# Fitting an antibody to a glutamate-bearing loop

A glutamate, flanked by a proline and a phenylalanine, marks a loop on the target, an N-acetyltransferase from Alphaproteobacteria. The binder is an antibody Fv modelled against this loop and the nearby strands and helix. Every structure, gain, loss and tie described here is computed, not measured.

Target sequence: MGKSKGEPANRHPWGSVRDNPEFSRFELDIDGETALAYYRIDNDVMVFTSTQTPPKLRGQGVASELIRNALEFARARGLKVQGDCAFVADYVEKHPEYQDLLP

Starting design: VH: QVQLVQSGAEVKKPGSSVKVSCKASGYTFTDYYMNWVRQAPGQGLEYLGIILPEAGETNYNEKFKGRVTITADKSTSTAYMELSSLRSEDTAVYYCARYAKLSYDTETDEEVWGQGTMVTVSS VL: DVVMTQSPLSLPVTLGQPASISCRSSQSLYYSKGKYFLYWFQQRPGQSPRRLIYQASNRDSGVPDRFSGSGSGTDFTLKISRVEAEDVGVYYCMQRLQMPFTFGQGTKLEIK

Modelled complex:
């Protein structure tokens, strides 16, 4: 193992995706930047309203990792999902394993 | 000891603004969200909004968006809530409160409330 | 907004007897791993609110053992096993599952 890093094989280890209910969003920290996915909950549906990926993090799969974890969180809570933003709608269309979460 | 000390009572005219301060001590100000809640006389509690003092980021109850502004001064460990275009129904006691961050496993931290600031709006 | 409904709104109790306060939410407060984002507060006359119970059933530090919270889904209860004179005040439930966070109407507990 190289210098004090605890994660083998990761050049820039990503933090865990966190839910932030106070700001109604999921957060993923990478290299001092934070990718965000905003939501609201209408009864039993988590509605994703926007995503924000810092320019430095674009093209690295960060938004996909953020949304994958957010969808697993919604599943674990027993929520259905709705993508009011294009990224999430496209992600669900391309990933059949999450299509059971559609209303 | 963790303390939140609020500014004194205010009497205001309709159409004016009020700015209530909340001085924090006994903890690292930037480590916790600061929340604002009000209570009209003889009524229950109503949530106004939240600030993360480290970044100055806010989230407001939509009912008050456009009239409420929450700020924080890290150098003095003080949060502020300003409510504009005051109406008689804004007469209330205004509280600041330090909550545990819900997305972290810190729910056992004590929740602390300020003593409250009475704001009276009358002609 | 999530609507929180308390009952009763007025609760006169004989000293030393139990008290029970109900809180119902307009939608489930389940978060994950058995946690419900339901909170109970006590407000003594002339004082700021004080949190008693977090996540439906966990007692805050310094809160007497006679206070307990229970419930799941949309239905929650605060119980006081033996009411003492210092328990006089208004009790509120609150949800913190989504913004805006909302409170019940309050239950005024009095000694008769």
């Amino acid at each position: 193992m190289g210098k004090s890093k605890g994660e083998p094989a990761n050049r820039h280890p990503w933090g865990s995706v966190r839910d932030n209910p106070e700001f109604s969003r999921f957060e993923l920290d990478i290299d001092g930047e934070t990718a965000l996915a905003y939501y609201r909950i209408d009864n039993d549906v988590m509605v994703f309203t926007s995503t924000q990926t810092p320019p430095k993090l674009r093209g690295q799969g960060v938004a996909s990792e953020l949304i994958r974890n957010a969808l697993e969180f919604a599943r674990a809570r027993g929520l259905k999902v709705q993508g009011d933003c294009a990224f999430v709608a496209d992600y669900v269309e391309k990933h059949p394993e999450y299509q059971d979460l559609l209303p | 000891q963790v303390q939140l000390v609020q500014s004194g009572a205010e009497v205001k005219k309709p159409g004016s603004s009020v700015k209530v301060s909340c001085k924090a001590s006994g903890y690292t100000f930037t480590d916790y969200y600061m929340n604002w809640v009000r209570q009209a006389p003889g009524q229950g509690l109503e949530y106004l909004g939240i600030i993360l003092p480290e970044a100055g980021e806010t989230n407001y109850n939509e009912k008050f968006k456009g009239r409420v502004t929450i700020t924080a001064d890290k150098s003095t460990s003080t949060a502020y809530m300003e409510l504009s275009s005051l109406r008689s129904e804004d007469t209330a006691v205004y509280y600041c409160a330090r909550y545990a961050k819900l997305s972290y496993d810190t729910e056992t931290d004590e929740e602390v409330w300020g003593q409250g600031t009475m704001v009276t709006v009358s002609s | 907004d999530v609507v929180m409904t308390q009952s009763p709104l007025s609760l006169p109790v004989t000293l030393g007897q139990p008290a029970s306060i109900s809180c119902r939410s307009s939608q489930s407060l389940y978060y994950s791993k058995g946690k419900y984002f339901l909170y109970w507060f006590q407000q003594r006359p002339g004082q700021s609110p004080r949190r008693l119970i977090y996540q439906a059933s966990n007692r805050d530090s310094g809160v007497p053992d006679r206070f307990s919270g229970s419930g799941s889904g949309t239905d929650f209860t605060l119980k006081i096993s033996r009411v003492e004179a210092e328990d006089v005040g208004v009790y509120y439930c609150m949800q913190r599952l989504q913004m805006p966070f909302t409170f019940g109407q309050g239950t005024k507990l009095e000694i008769k």

Binder residues carry HC (heavy chain) or LC (light chain), and unprefixed residues belong to the target. Numbering runs sequentially along each chain.

Initially, HC Tyr33, HC Ile50 and HC Asn59 gather around Glu22 and Phe23, HC Glu57 pairs with Arg25, and LC Tyr31 lies against Asp19, Phe73 and Arg77. Each candidate is built from, and compared with, the best design so far, called the parent.

## HC Asn59Phe + LC Met99Ile

HC Asn59Phe + LC Met99Ile comes out far behind in the prediction. In the parent, HC Asn59 hydrogen-bonds to the Glu22 backbone and LC Met99 rests against that residue. Phenylalanine cannot supply this bond, but the candidate has no reliable pose, so the cause stays uncertain.

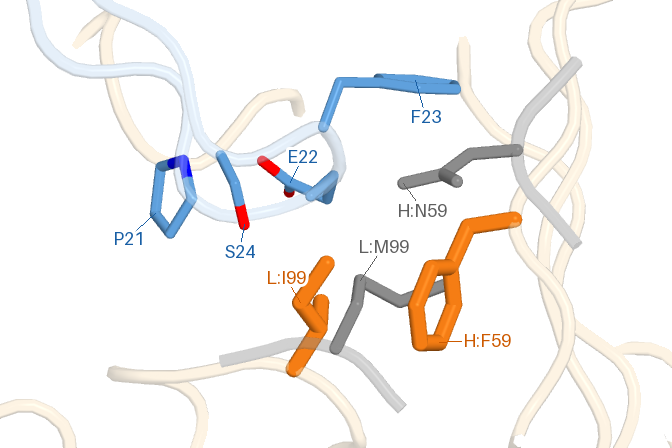
HC Asn59Phe and LC Met99Ile near Pro21, Glu22, Phe23 and Ser24, with old side chains gray, new ones orange and target residues blue. Each close-up shows one of several predicted models, with close polar atoms joined by dashes; some don't hold up in repeat predictions, and the text doesn't count them.

## HC Asn59Phe + HC Ser103Asp

HC Asn59Phe + HC Ser103Asp underperforms badly in silico, again without a dependable pose. HC Ser103 hydrogen-bonds to the Asp19 backbone in the parent, and an acid there might be repelled. Suspicion also falls on the substitution shared with the previous candidate, though it is never tested alone.

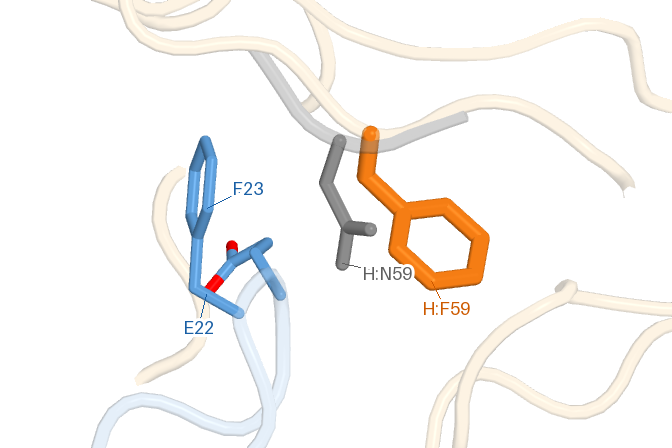
HC Asn59Phe beside Glu22 and Phe23.

## HC Ser103Gly + LC Tyr31Trp

By the score, HC Ser103Gly + LC Tyr31Trp is about level with the parent, which stays. The pose shifts, both positions lose their hydrogen bonds to Asp19, and the tryptophan only grazes Asp19, Phe73 and Arg77. These losses do not explain the tie.

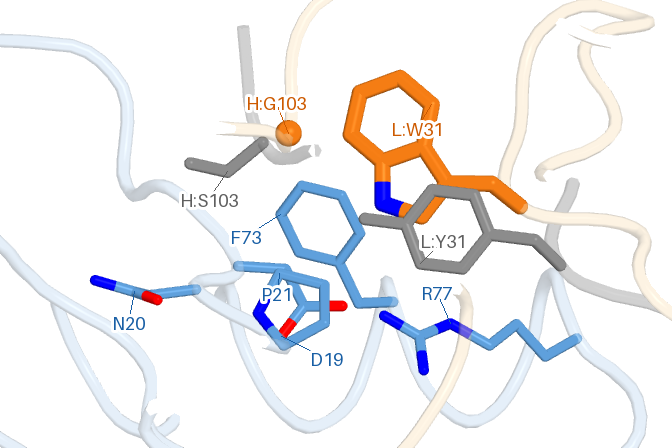
HC Ser103Gly and LC Tyr31Trp with Asp19, Asn20, Pro21, Phe73 and Arg77.

## HC Asn59Ser

HC Asn59Ser is inferior by the score. Serine keeps the bond to the Glu22 backbone and the contact with Phe23. Elsewhere the light chain gains some packing, but LC Gln98 loses its hydrogen bond to the Ile41 backbone. Perhaps the shorter side chain seats the binder differently.

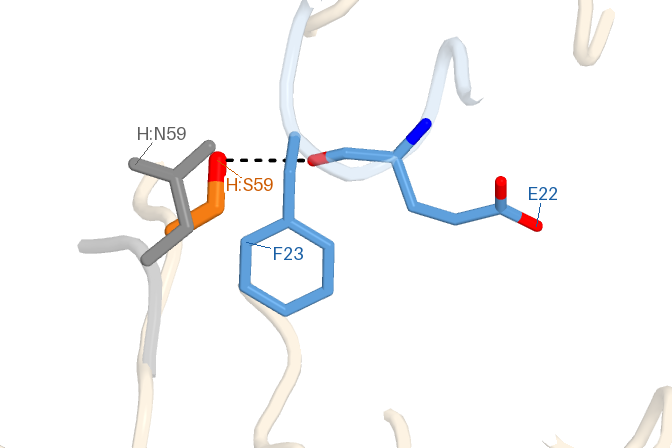
HC Asn59Ser next to Glu22 and Phe23.

## HC Thr58Gln + LC Leu97Ile

HC Thr58Gln + LC Leu97Ile comes out ahead in the prediction and becomes the parent. HC position 58 skims Phe23 before and after. In CDR-L3, the leucine brushes Pro21 and Arg77, the isoleucine only Arg77, and LC Phe101 leaves Glu22. The contacts offer no clear reason for the gain.

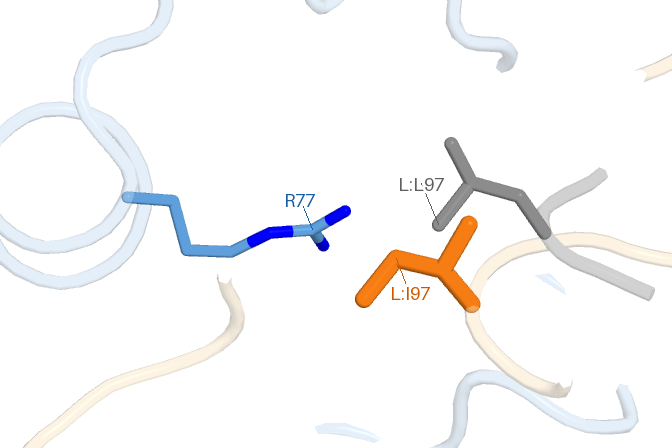
LC Leu97Ile beside Arg77.

## HC Tyr104Ser

HC Tyr104Ser roughly ties in silico and is not kept. The small serine gives up this CDR-H3 tyrosine's hydrogen bond to Arg18, and LC Tyr31 loses its Asp19 bond and Arg77 contact. New packing of LC Phe37 against Pro21 and LC Phe101 against Glu22 may compensate.

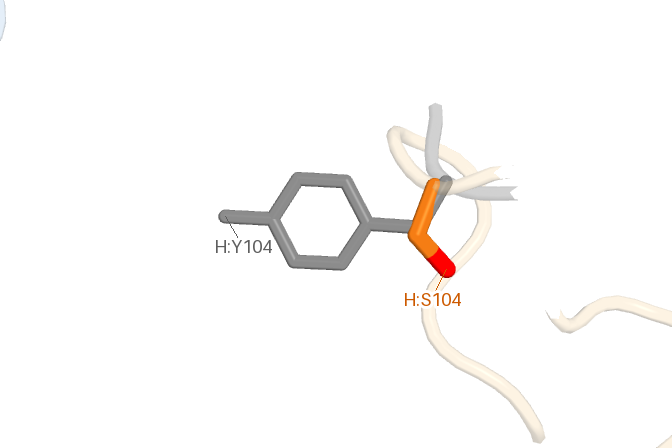
HC Tyr104Ser, with the old binder laid onto the new pose and no target residue near enough to draw.

## HC Leu102Arg

HC Leu102Arg outperforms the parent in silico and is carried forward. The CDR-H3 leucine lies against Pro21 and Glu22, bonding to the latter through its backbone, whereas arginine forms a salt bridge with Glu22. The pose shifts, bringing LC Tyr30 onto Ala76 and letting LC Tyr31 bond to the Asp19 backbone. Charge pairing, the new seating or both could account for the gain.

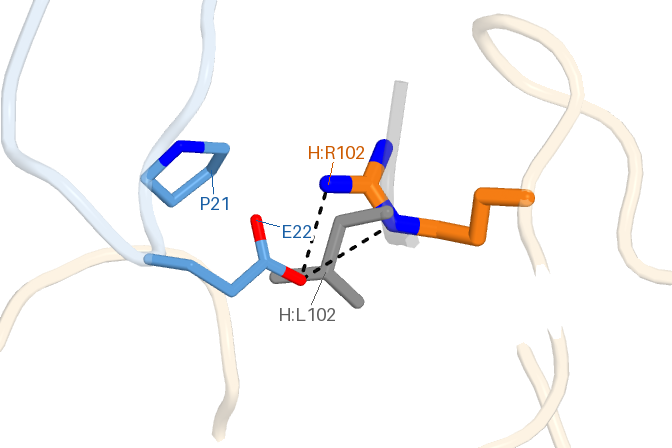
HC Leu102Arg with Pro21 and Glu22, the old binder laid onto the new pose.

## HC Glu57Asp + LC Tyr31Met

The prediction puts HC Glu57Asp + LC Tyr31Met far behind. The shorter acid still reaches Phe23 and Arg25. Methionine, lacking the tyrosine's ring and hydroxyl, lets go of Asp19 and Pro21, and the HC Arg102 salt bridge disappears. The light-chain substitution looks more disruptive, but the two are not separated.

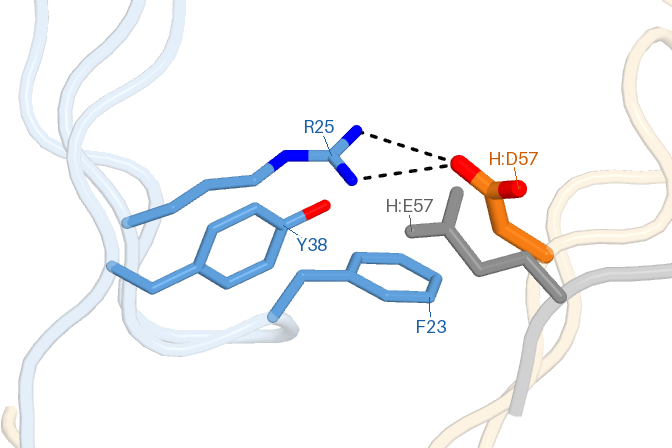
HC Glu57Asp among Phe23, Arg25 and Tyr38.

## LC Ile97Leu

LC Ile97Leu, a reversion, is far inferior by the score. Isoleucine sits against Arg77 in this parent, while leucine only grazes Arg77 and Pro21. The HC Arg102 salt bridge, the LC Tyr30 contact with Ala76 and the LC Tyr31 bond to Asp19 all go. Because these side chains are isomers, shape is the likely cause: branching near the backbone may help position the loop.

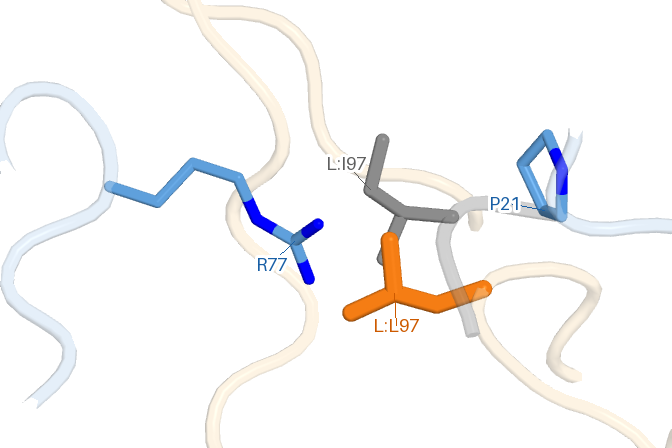
LC Ile97Leu near Pro21 and Arg77.

## LC Tyr30Trp

With LC Tyr30Trp, the design underperforms in silico. The larger CDR-L1 ring touches Arg77 as well as Ala76, but HC Arg102 loses its salt bridge and LC Tyr31 leaves Pro21. Extra local contact seems to cost fit elsewhere.

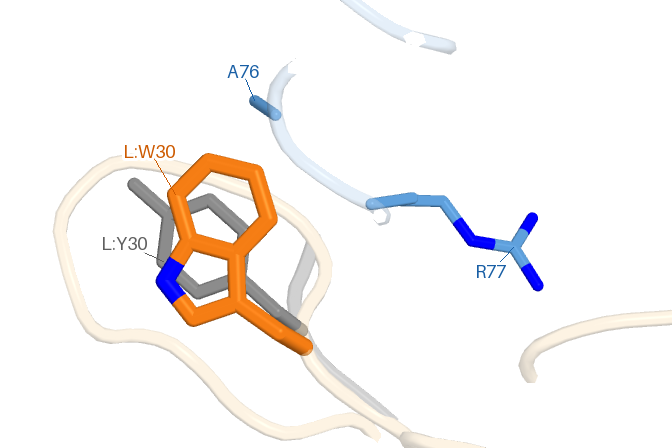
LC Tyr30Trp beside Ala76 and Arg77.

## HC Gln58Phe + LC Ile97Asp

HC Gln58Phe + LC Ile97Asp falls far behind in the prediction. HC position 58 still only brushes Phe23. The aspartate trades packing against Arg77 for a salt bridge to it, yet the contacts lost elsewhere match those lost with LC Ile97Leu. Complementary charge may be no replacement for isoleucine's shape, although the phenylalanine could share the blame.

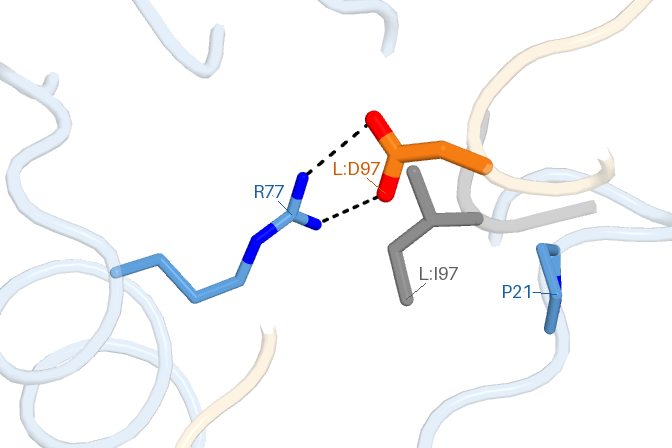
LC Ile97Asp with Pro21 and Arg77.

## HC Leu52Asp + HC Ala100Asp

HC Leu52Asp + HC Ala100Asp is superior by the score, and both substitutions enter the parent. HC Asp52 settles against Phe23, which the leucine hardly reached, and HC Asp100 grazes Glu22 where alanine had no steady contact. HC Ser103 gains a hydrogen bond to Glu22, HC Tyr104 bonds to Arg18, and LC Tyr31 meets Phe73. The HC Arg102 salt bridge vanishes here too, so its loss alone is a poor explanation for earlier setbacks.

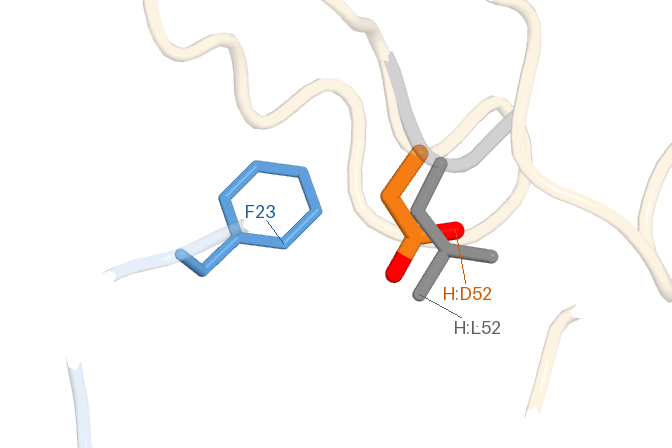
HC Leu52Asp next to Phe23.

## HC Tyr33His + HC Asp52Ile

In silico, HC Tyr33His + HC Asp52Ile underperforms. Histidine bonds to Glu22 but gives up the CDR-H1 tyrosine's bond to Asn20 and its packing across Glu22 and Phe23. Isoleucine maintains contact with Phe23. The smaller ring may cover the loop less well, though either substitution could be responsible.

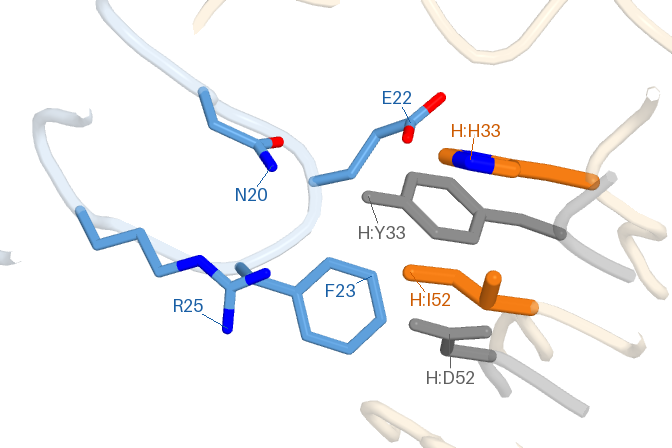
HC Tyr33His and HC Asp52Ile with Asn20, Glu22, Phe23 and Arg25.

## LC Ile97Leu + LC Met99Leu

LC Ile97Leu + LC Met99Leu is inferior by the score, and by a wide margin. LC Leu97 still rests against Arg77, but LC Gln27 and LC Ser28 lose their hold on it. LC Leu99 merely skims Pro21, Glu22 and Ser24, where the flexible methionine fitted against Glu22. The result agrees with the earlier reversion and leaves the methionine's contribution unresolved.

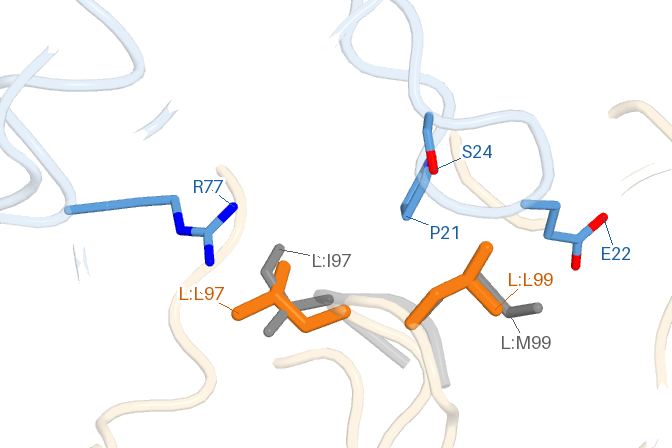
LC Ile97Leu and LC Met99Leu near Pro21, Glu22, Ser24 and Arg77.

## HC Glu57Val + LC Tyr30Ile

HC Glu57Val + LC Tyr30Ile comes out behind in the prediction. Valine keeps the Phe23 contact but cannot reproduce glutamate's salt bridge to Arg25 or hydrogen bond to Tyr38. Isoleucine only brushes Ala76 and Arg77, where tyrosine sat against Ala76, and LC Ser28 releases Arg77. Losses on either side could matter.

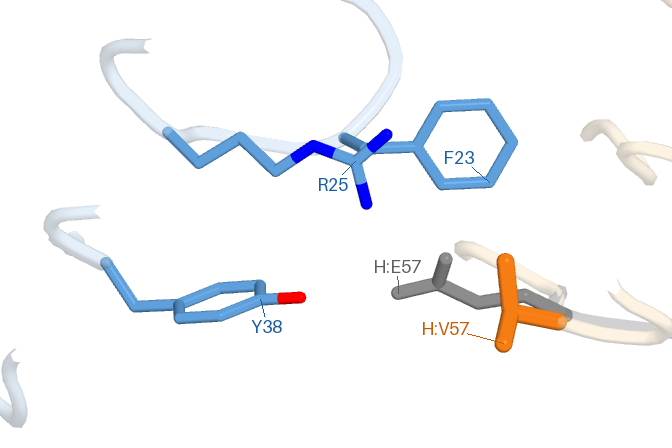
HC Glu57Val among Phe23, Arg25 and Tyr38.

## LC Gln27Lys + LC Arg96Phe

By the score, LC Gln27Lys + LC Arg96Phe is inferior to the parent. Lysine swaps glutamine's hydrogen bond to Arg77 for a salt bridge with Asp44. Phenylalanine lies against Glu22, whereas LC Arg96 only grazed Pro21. Meanwhile LC Ser28 leaves Arg77 and LC Tyr31 leaves Phe73, so lost helix contacts may outweigh the new ones.

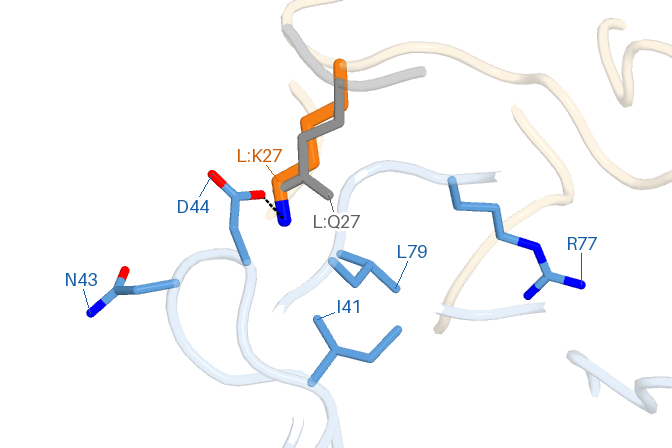
LC Gln27Lys with Ile41, Asn43, Asp44, Arg77 and Leu79.

## The final design

The best design carries HC Leu52Asp + HC Thr58Gln + HC Ala100Asp + HC Leu102Arg + LC Leu97Ile. It comes out far ahead of the start in the prediction, with a confidently modelled interface.

Final sequence: VH: QVQLVQSGAEVKKPGSSVKVSCKASGYTFTDYYMNWVRQAPGQGLEYLGIIDPEAGEQNYNEKFKGRVTITADKSTSTAYMELSSLRSEDTAVYYCARYDKRSYDTETDEEVWGQGTMVTVSS VL: DVVMTQSPLSLPVTLGQPASISCRSSQSLYYSKGKYFLYWFQQRPGQSPRRLIYQASNRDSGVPDRFSGSGSGTDFTLKISRVEAEDVGVYYCMQRIQMPFTFGQGTKLEIK

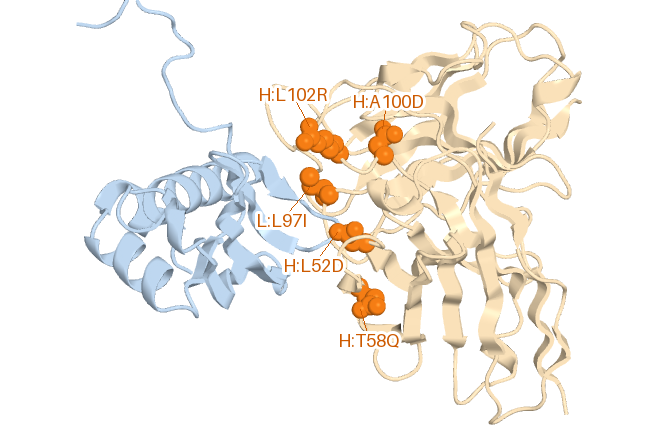
The whole final complex, with the target pale blue, the binder pale orange and side chains that differ from the start as orange spheres.

## What this target wants

Around Glu22 and Phe23, the predictions favor packing combined with hydrogen bonds: tyrosine at HC 33, isoleucine at HC 50 and asparagine at HC 59, with an acid at HC 57 facing Arg25. Arginine is preferred to leucine at HC 102, even though its salt bridge does not persist. Aspartates at HC 52 and HC 100 are supported as a pair.

Along the helix bearing Phe73, Ala76 and Arg77, the clearest predicted preference is for beta-branched isoleucine at LC 97. The favored arrangement also has tyrosines at LC 30 and LC 31, with LC Gln27, LC Gln98 and the LC Ser28 backbone hydrogen-bonding to Arg77.

Single substitutions argue against leucine at LC 97, serine at HC 59 and tryptophan at LC 30. Paired ones cast less certain doubt on phenylalanine at HC 59, aspartate at LC 97 and aliphatic replacements for the two light-chain tyrosines. Overall, the predictions favor holding loop and helix together over adding a contact that disturbs either.